Researcher: Which surface of the target, the cell shape determination protein CcmA from Spirochaetota, does this nanobody cover?

Target: MEEEVKLSVVDEEEVDTVLGSEIEFEGDVESSKSLMIKGKISGSIRCGAELYITEQAEVHANIHAATVVIRGKVYGDISADSLIAVLDWGHVEGNLTAPDIYLSPDCFFKGTTVFTS

Starting nanobody: EVQLVESGGGVVQPGRSLRLSCAASGFILRLYAMHWVRQAPGKGLEWIGNINFFGNTNYNPSLKSLVTISRDDSTNTLYLQMNSLRAEDTAIYYCARDRGPVSDDDDDEFAYWGKGTLVTVSS

Predicted structure:
Amino acid sequence: MEEEVKLSVVDEEEVDTVLGSEIEFEGDVESSKSLMIKGKISGSIRCGAELYITEQAEVHANIHAATVVIRGKVYGDISADSLIAVLDWGHVEGNLTAPDIYLSPDCFFKGTTVFTS
Amino acid sequence: EVQLVESGGGVVQPGRSLRLSCAASGFILRLYAMHWVRQAPGKGLEWIGNINFFGNTNYNPSLKSLVTISRDDSTNTLYLQMNSLRAEDTAIYYCARDRGPVSDDDDDEFAYWGKGTLVTVSS
């Protein structure tokens, strides 16, 4: 017997700002609070908290956040105060700078890494 | 290799509290949405709640006042605190990892499951 377990829980409603998959934005995105990106962004992103770049997202930007988790596509340099994590299917081309950097075995990464103290 | 190992189950008297642990290995637990699910004898699976990458918790409304989900990032361990246990809380309790950092409406399948720990509430 296979039973479906998960209730429909929409976690994204608890994130301070969600940029939906329909969004195509060129410019500067700045948030002091957590941010989830599902759409296409070019320019720059500065986030004071947690930043999640989802599978659907395509970002051509330099990025700074407290923590960055990536499952989508990023073309640009990324810096974080705590952690940069590129998870399964994440695709990053650019330079990573953070105290800790995690690259999933199933991600794509082309660039350099610099670990800060 | 992704592994989830639940512990802390056993026989407890009604009205008591119990904390279950889920030790994760092979991945960084805080980067994923993590769920607790239980299965009582003769019943289907019941979702208890989750905690996601952002630290937000969501609970099954019927259990919300009785349970608390937390995690310890330094030990890569997920916890379920259960209070005021009743006979109907007798079940096998599982932890499960979502596919990503947050739970999605269209995602009705968890990627990895523990083998479960049995909690029996009996006088």

Modeller: It covers a largely hydrophobic set of strands, including target M36, Y52, V69 and L83, and the acidic N-terminal stretch around V9, D11 and E14. Numbering is sequential along each chain, not an antibody scheme. All structures and binding effects here are computed, not measured.

Researcher: Do the binder replacements L31M, N52R and D105I strengthen or weaken the complex?

Modeller: They are predicted to weaken it greatly. In CDR1, L31 rests against target L83 and A85, while CDR2's N52 grazes target D11. Arginine may be too bulky there, but no reliable pose emerges to show it.

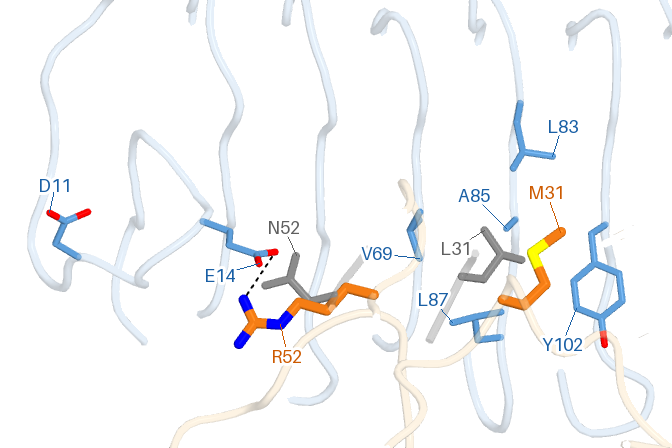
L31M and N52R near target D11, L83 and A85, with old side chains gray, new ones orange and target residues blue. These views use one predicted model apiece and draw its polar contacts as dashes; the text follows the consensus of the predictions, so the two can differ.

Researcher: How does the Y32V, F54L, T57K variant bind compared with the start?

Modeller: Far more weakly, by prediction. Y32 lies against target L87, and F54 against target V15, S34, M36, E50 and Y52. Smaller aliphatic side chains may cover these surfaces poorly.

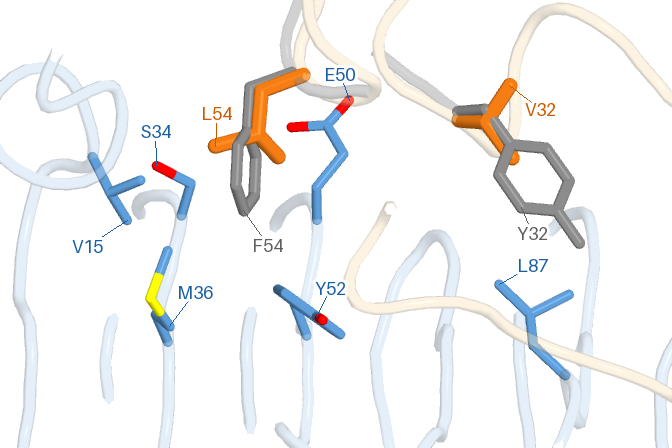
F54L and Y32V laid onto the earlier pose, near target M36, Y52 and L87.

Researcher: Should R99K with S103Y and F110I be avoided?

Modeller: Yes, modelled binding drops sharply. In CDR3, the S103 backbone hydrogen-bonds to target D11, and F110 touches target V5. Tyrosine could crowd the loop, though the variant's placement is uncertain.

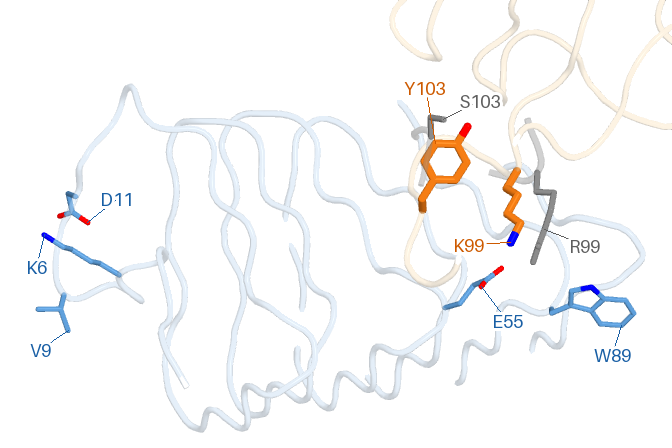
R99K and S103Y near target V9, D11 and E55.

Researcher: Which binds more tightly, the N56H, D98P, S103M variant or the start?

Modeller: The start, by a wide predicted margin. N56 hydrogen-bonds to the backbone of target E14, which histidine may not manage. D98 has no steady contact, but proline could distort CDR3.

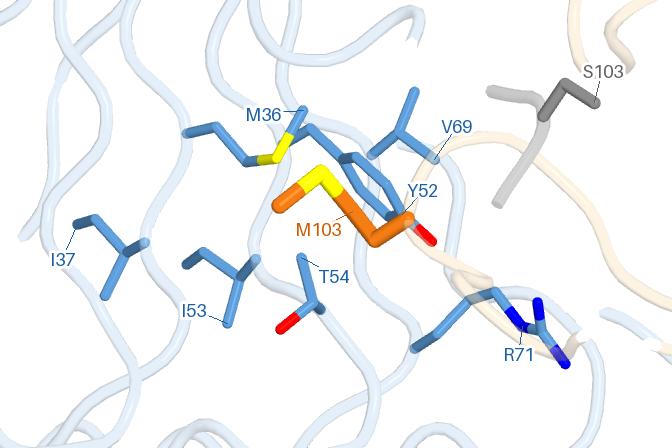
S103M laid onto the earlier pose, with target M36, Y52 and R71.

Researcher: What would you expect from G100D, S103D and D104E?

Modeller: Much weaker binding, likely. G100 only brushes target R71, and S103 sits by target D11. Extra carboxylates in an already acidic loop may be repelled by that aspartate.

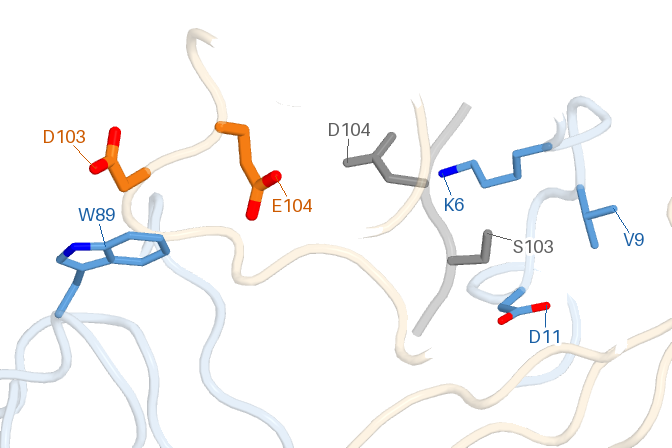
S103D and D104E laid onto the earlier pose, near target K6, V9 and D11.

Researcher: Good or bad for binding: R30H, F54L and G100A?

Modeller: Very bad, as computed. R30 and G100 hardly reach the target, so losing F54's broad contact is a plausible cause, though it is not isolated.

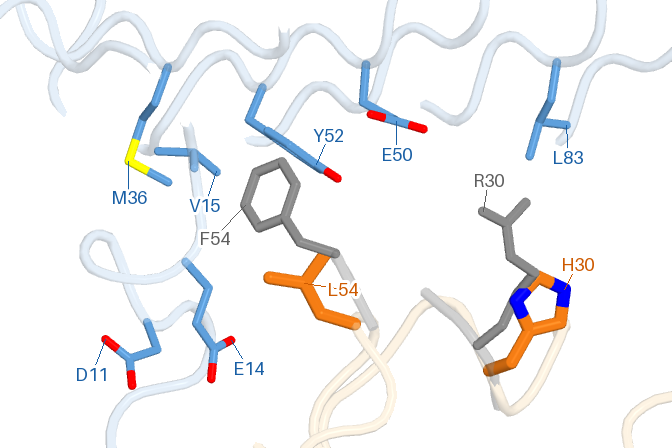
F54L and R30H near target M36, Y52 and L83.

Researcher: Do Y32H, F53V and F54Y strengthen or weaken the complex?

Modeller: The modelled complex is much weaker. F53 spans target E50, Y52, T67 and V69, which valine probably cannot. The other replacements put more polar rings beside target L87 and M36.

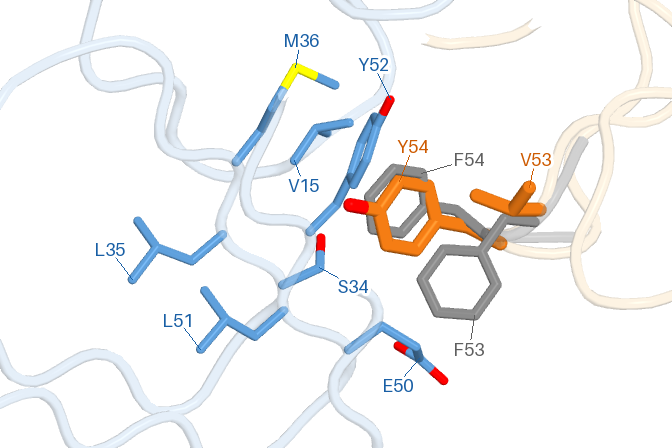
F54Y and F53V laid onto the earlier pose, near target M36, E50 and Y52.

Researcher: How does the S103T, D105E, F110Y variant compare?

Modeller: It is predicted to bind more weakly. T103 keeps the backbone bond to target D11, and Y110 meets target L7 instead of V5. Position 105, previously free, now touches target V10 and brings negative charge near target E12. The pose shifts, and binder F54 and V102 lose target M36. Repulsion and lost packing may outweigh new CDR1 contacts.

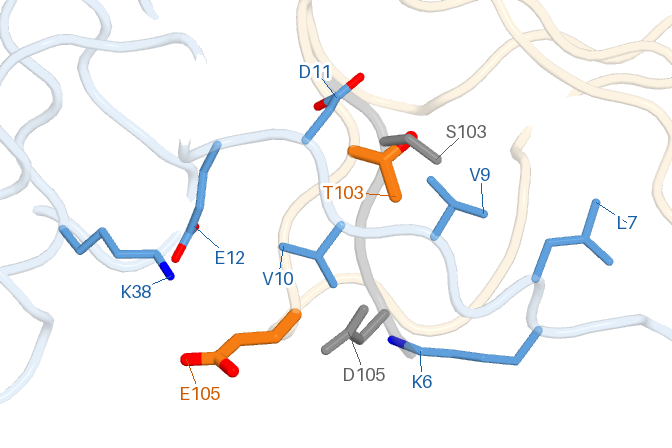
S103T and D105E near target V10, D11 and E12.

Researcher: Should F53V with V102S and D108Y be avoided?

Modeller: Yes, predicted binding falls steeply. V102 nestles against target D11, M36 and Y52. Shrinking both it and F53 probably strips hydrophobic cover from target Y52.

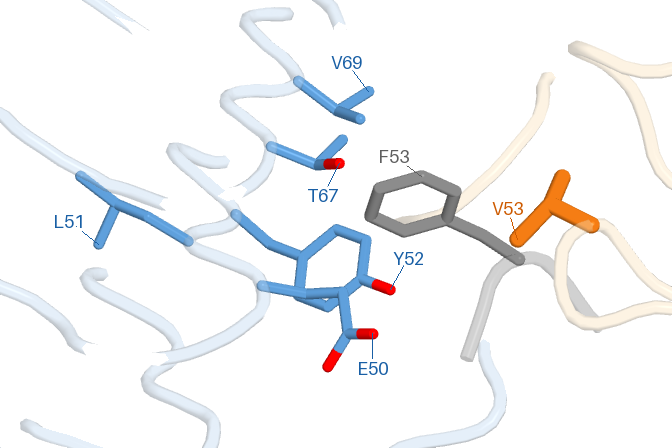
F53V near target Y52, T67 and V69.

Researcher: Which binds more tightly, the V102L, S103P, D105G variant or the start?

Modeller: The start is predicted to, and the variant finds no dependable pose. Leucine may fit less well against target M36 and Y52, while proline removes a backbone NH beside target D11.

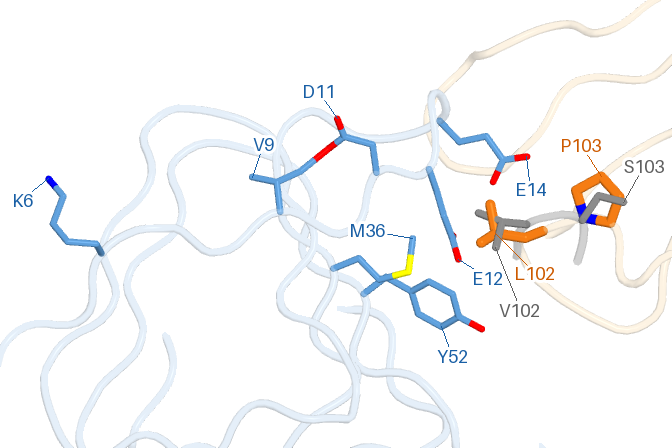
V102L and S103P near target D11, M36 and Y52.

Researcher: What would you expect from N58S, D105S and D108N?

Modeller: Probably far weaker binding. N58 touches target V9 and hydrogen-bonds to target E14, and serine may fall short of both. The two aspartates make too little contact to explain the drop.

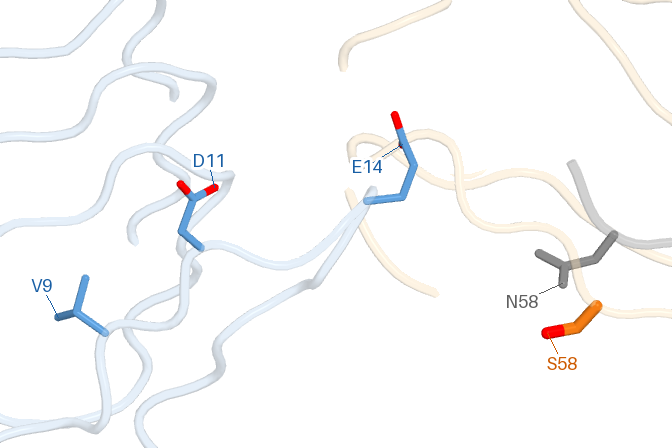
N58S near target V9, D11 and E14.

Researcher: Good or bad: F54R, N58L and R99K?

Modeller: Good, by prediction, so this becomes the best design so far and all three carry forward. R54 trades phenylalanine's broad packing for salt bridges with target E14 and E50, plus a hydrogen bond to the E14 backbone. L58 gives up asparagine's hydrogen bond and only skims target V10 and D11. The K99 backbone bonds to target R71, which R99 merely grazed.

In the shifted pose, binder Y32 gains a hydrogen bond to target D88, while binder V102 leaves target M36. Matching the acidic patch plausibly helps, but no replacement can take sole credit.

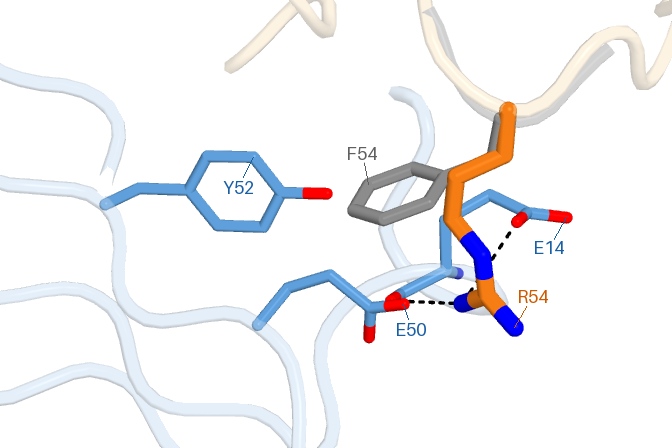
F54R near target E14, E50 and Y52, with the old binder laid onto the new pose.

Researcher: Do L31F, S103D and E109D strengthen or weaken that complex?

Modeller: They weaken it severely in the prediction. L31 now sits against target L87 and Y102, where a ring may not fit. S103 touches target V9, an unpromising neighbour for a charge.

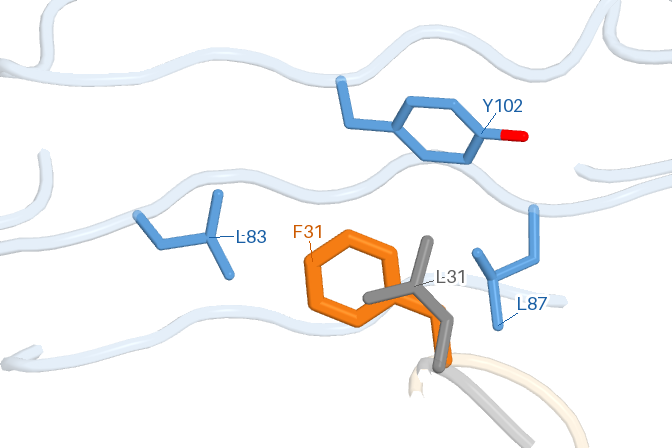
L31F near target L83, L87 and Y102.

Researcher: How does the R30Y, Y32E, R54Y variant compare with the best design so far?

Modeller: Its computed binding is far weaker. Tyrosine cannot make R54's salt bridges, and glutamate at 32 would put an acid by target D88, where Y32 offers a hydrogen bond.

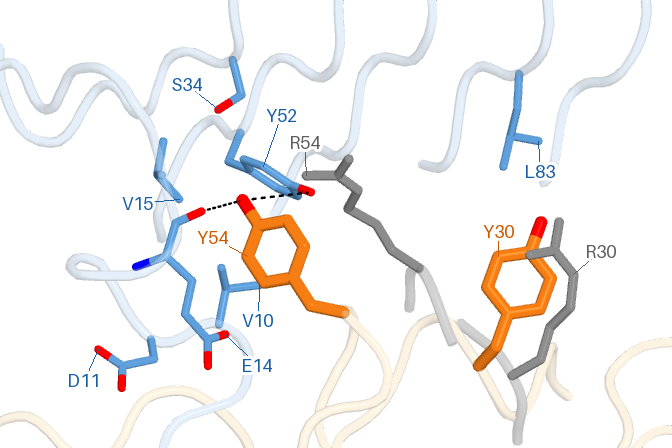
R54Y and R30Y near target E14, Y52 and L83.

Researcher: Should R54F with S103Y and F110I be avoided?

Modeller: Yes, expected binding drops heavily. Restoring F54 forfeits the charge pairing with target E14 and E50. S103Y and F110I also appeared together in an earlier weak variant, so the blame may be shared.

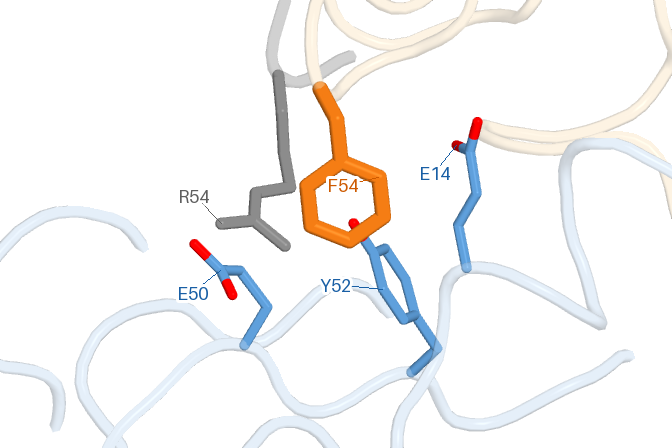
R54F near target E14, E50 and Y52.

Researcher: Which binds more tightly, the G100Q, S103M, E109W variant or the best design so far?

Modeller: The best design so far, by a large modelled margin. All three side chains grow, possibly crowding CDR3 where G100 passes target R71 and S103 meets target V9. Without a settled pose, that remains inference.

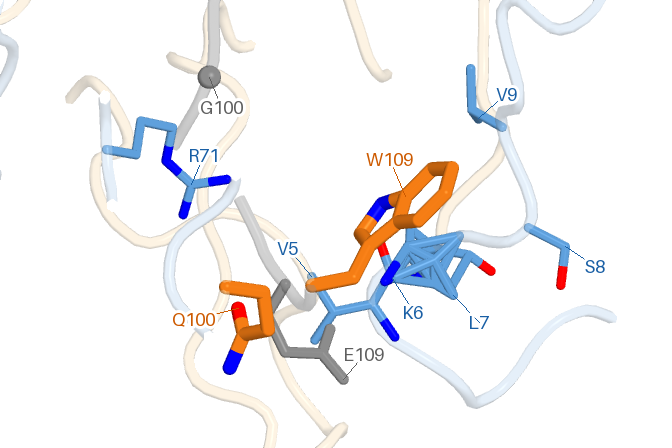
E109W and G100Q laid onto the earlier pose, near target V5, L7 and R71.

Researcher: What would you expect from Y32D, R54S and V102D?

Modeller: Expect much weaker binding. Serine cannot keep R54's salt bridges, and aspartates replace side chains lying against target L87 and Y52. The binder also becomes more negative against an acidic target.

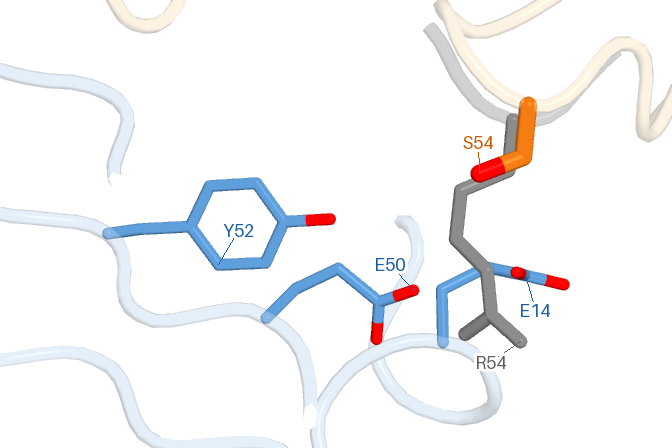
R54S laid onto the earlier pose, near target E14, E50 and Y52.

Researcher: Good or bad: K99R, D104E and D105S?

Modeller: Very good for predicted binding, and all three are kept. D104 lay against target M36 and K38, whereas the longer E104 touches target T54 and forms a salt bridge with target R71. S105 exchanges aspartate's salt bridge to target K38 for hydrogen bonds to target E12. R99 keeps the backbone bond to target R71, despite their like charges, and pairs with target E55.

The pose shifts, adding framework contacts with target E3 and V5. D104E and D105S each appeared in a much weaker variant, so their value probably depends on the surrounding residues.

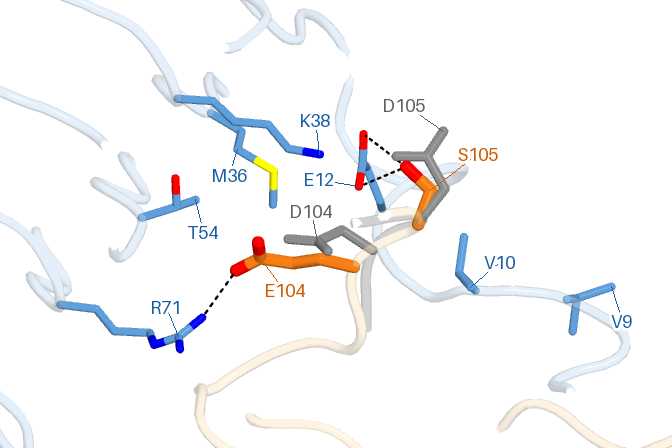
D104E and D105S near target E12, K38, T54 and R71.

Researcher: Which design ranks highest overall?

Modeller: The one carrying F54R, N58L, D104E and D105S, with position 99 back to arginine. It is predicted to bind far better than the start, with a confidently modelled interface.

Final nanobody: EVQLVESGGGVVQPGRSLRLSCAASGFILRLYAMHWVRQAPGKGLEWIGNINFRGNTLYNPSLKSLVTISRDDSTNTLYLQMNSLRAEDTAIYYCARDRGPVSESDDDEFAYWGKGTLVTVSS

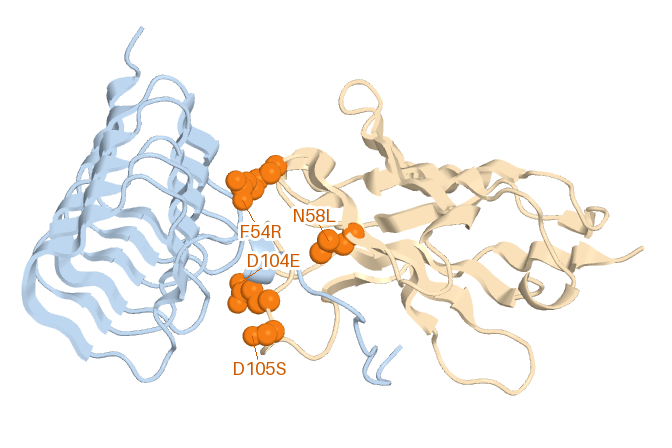
The whole final complex, target pale blue and binder pale orange, with side chains that differ from the start as orange spheres.

Researcher: What does this target want from a binder?

Modeller: The predictions favor hydrophobic packing bordered by well-placed charges, although grouped replacements leave each position's role inferred. Binder L31 and Y32 cover target L87, aromatic F53 covers target T67, V69 and L83, and binder P101 and V102 meet target Y52. Hydrophobic W47, L58 and F110 on the binder hold the target's N-terminal stretch.

Around these, the predictions favor arginine at 54 facing target E50, arginine at 99 facing target E55, glutamate at 104 reaching target R71, and serines at 103 and 105 bonding to target D11 and E12. They disfavor shrinking F53, replacing Y32, or adding acids beside target D11, E12 or D88. Every variant that replaces binder G100, V102 or S103 ranks lower, so that stretch of CDR3 looks best left compact and unchanged.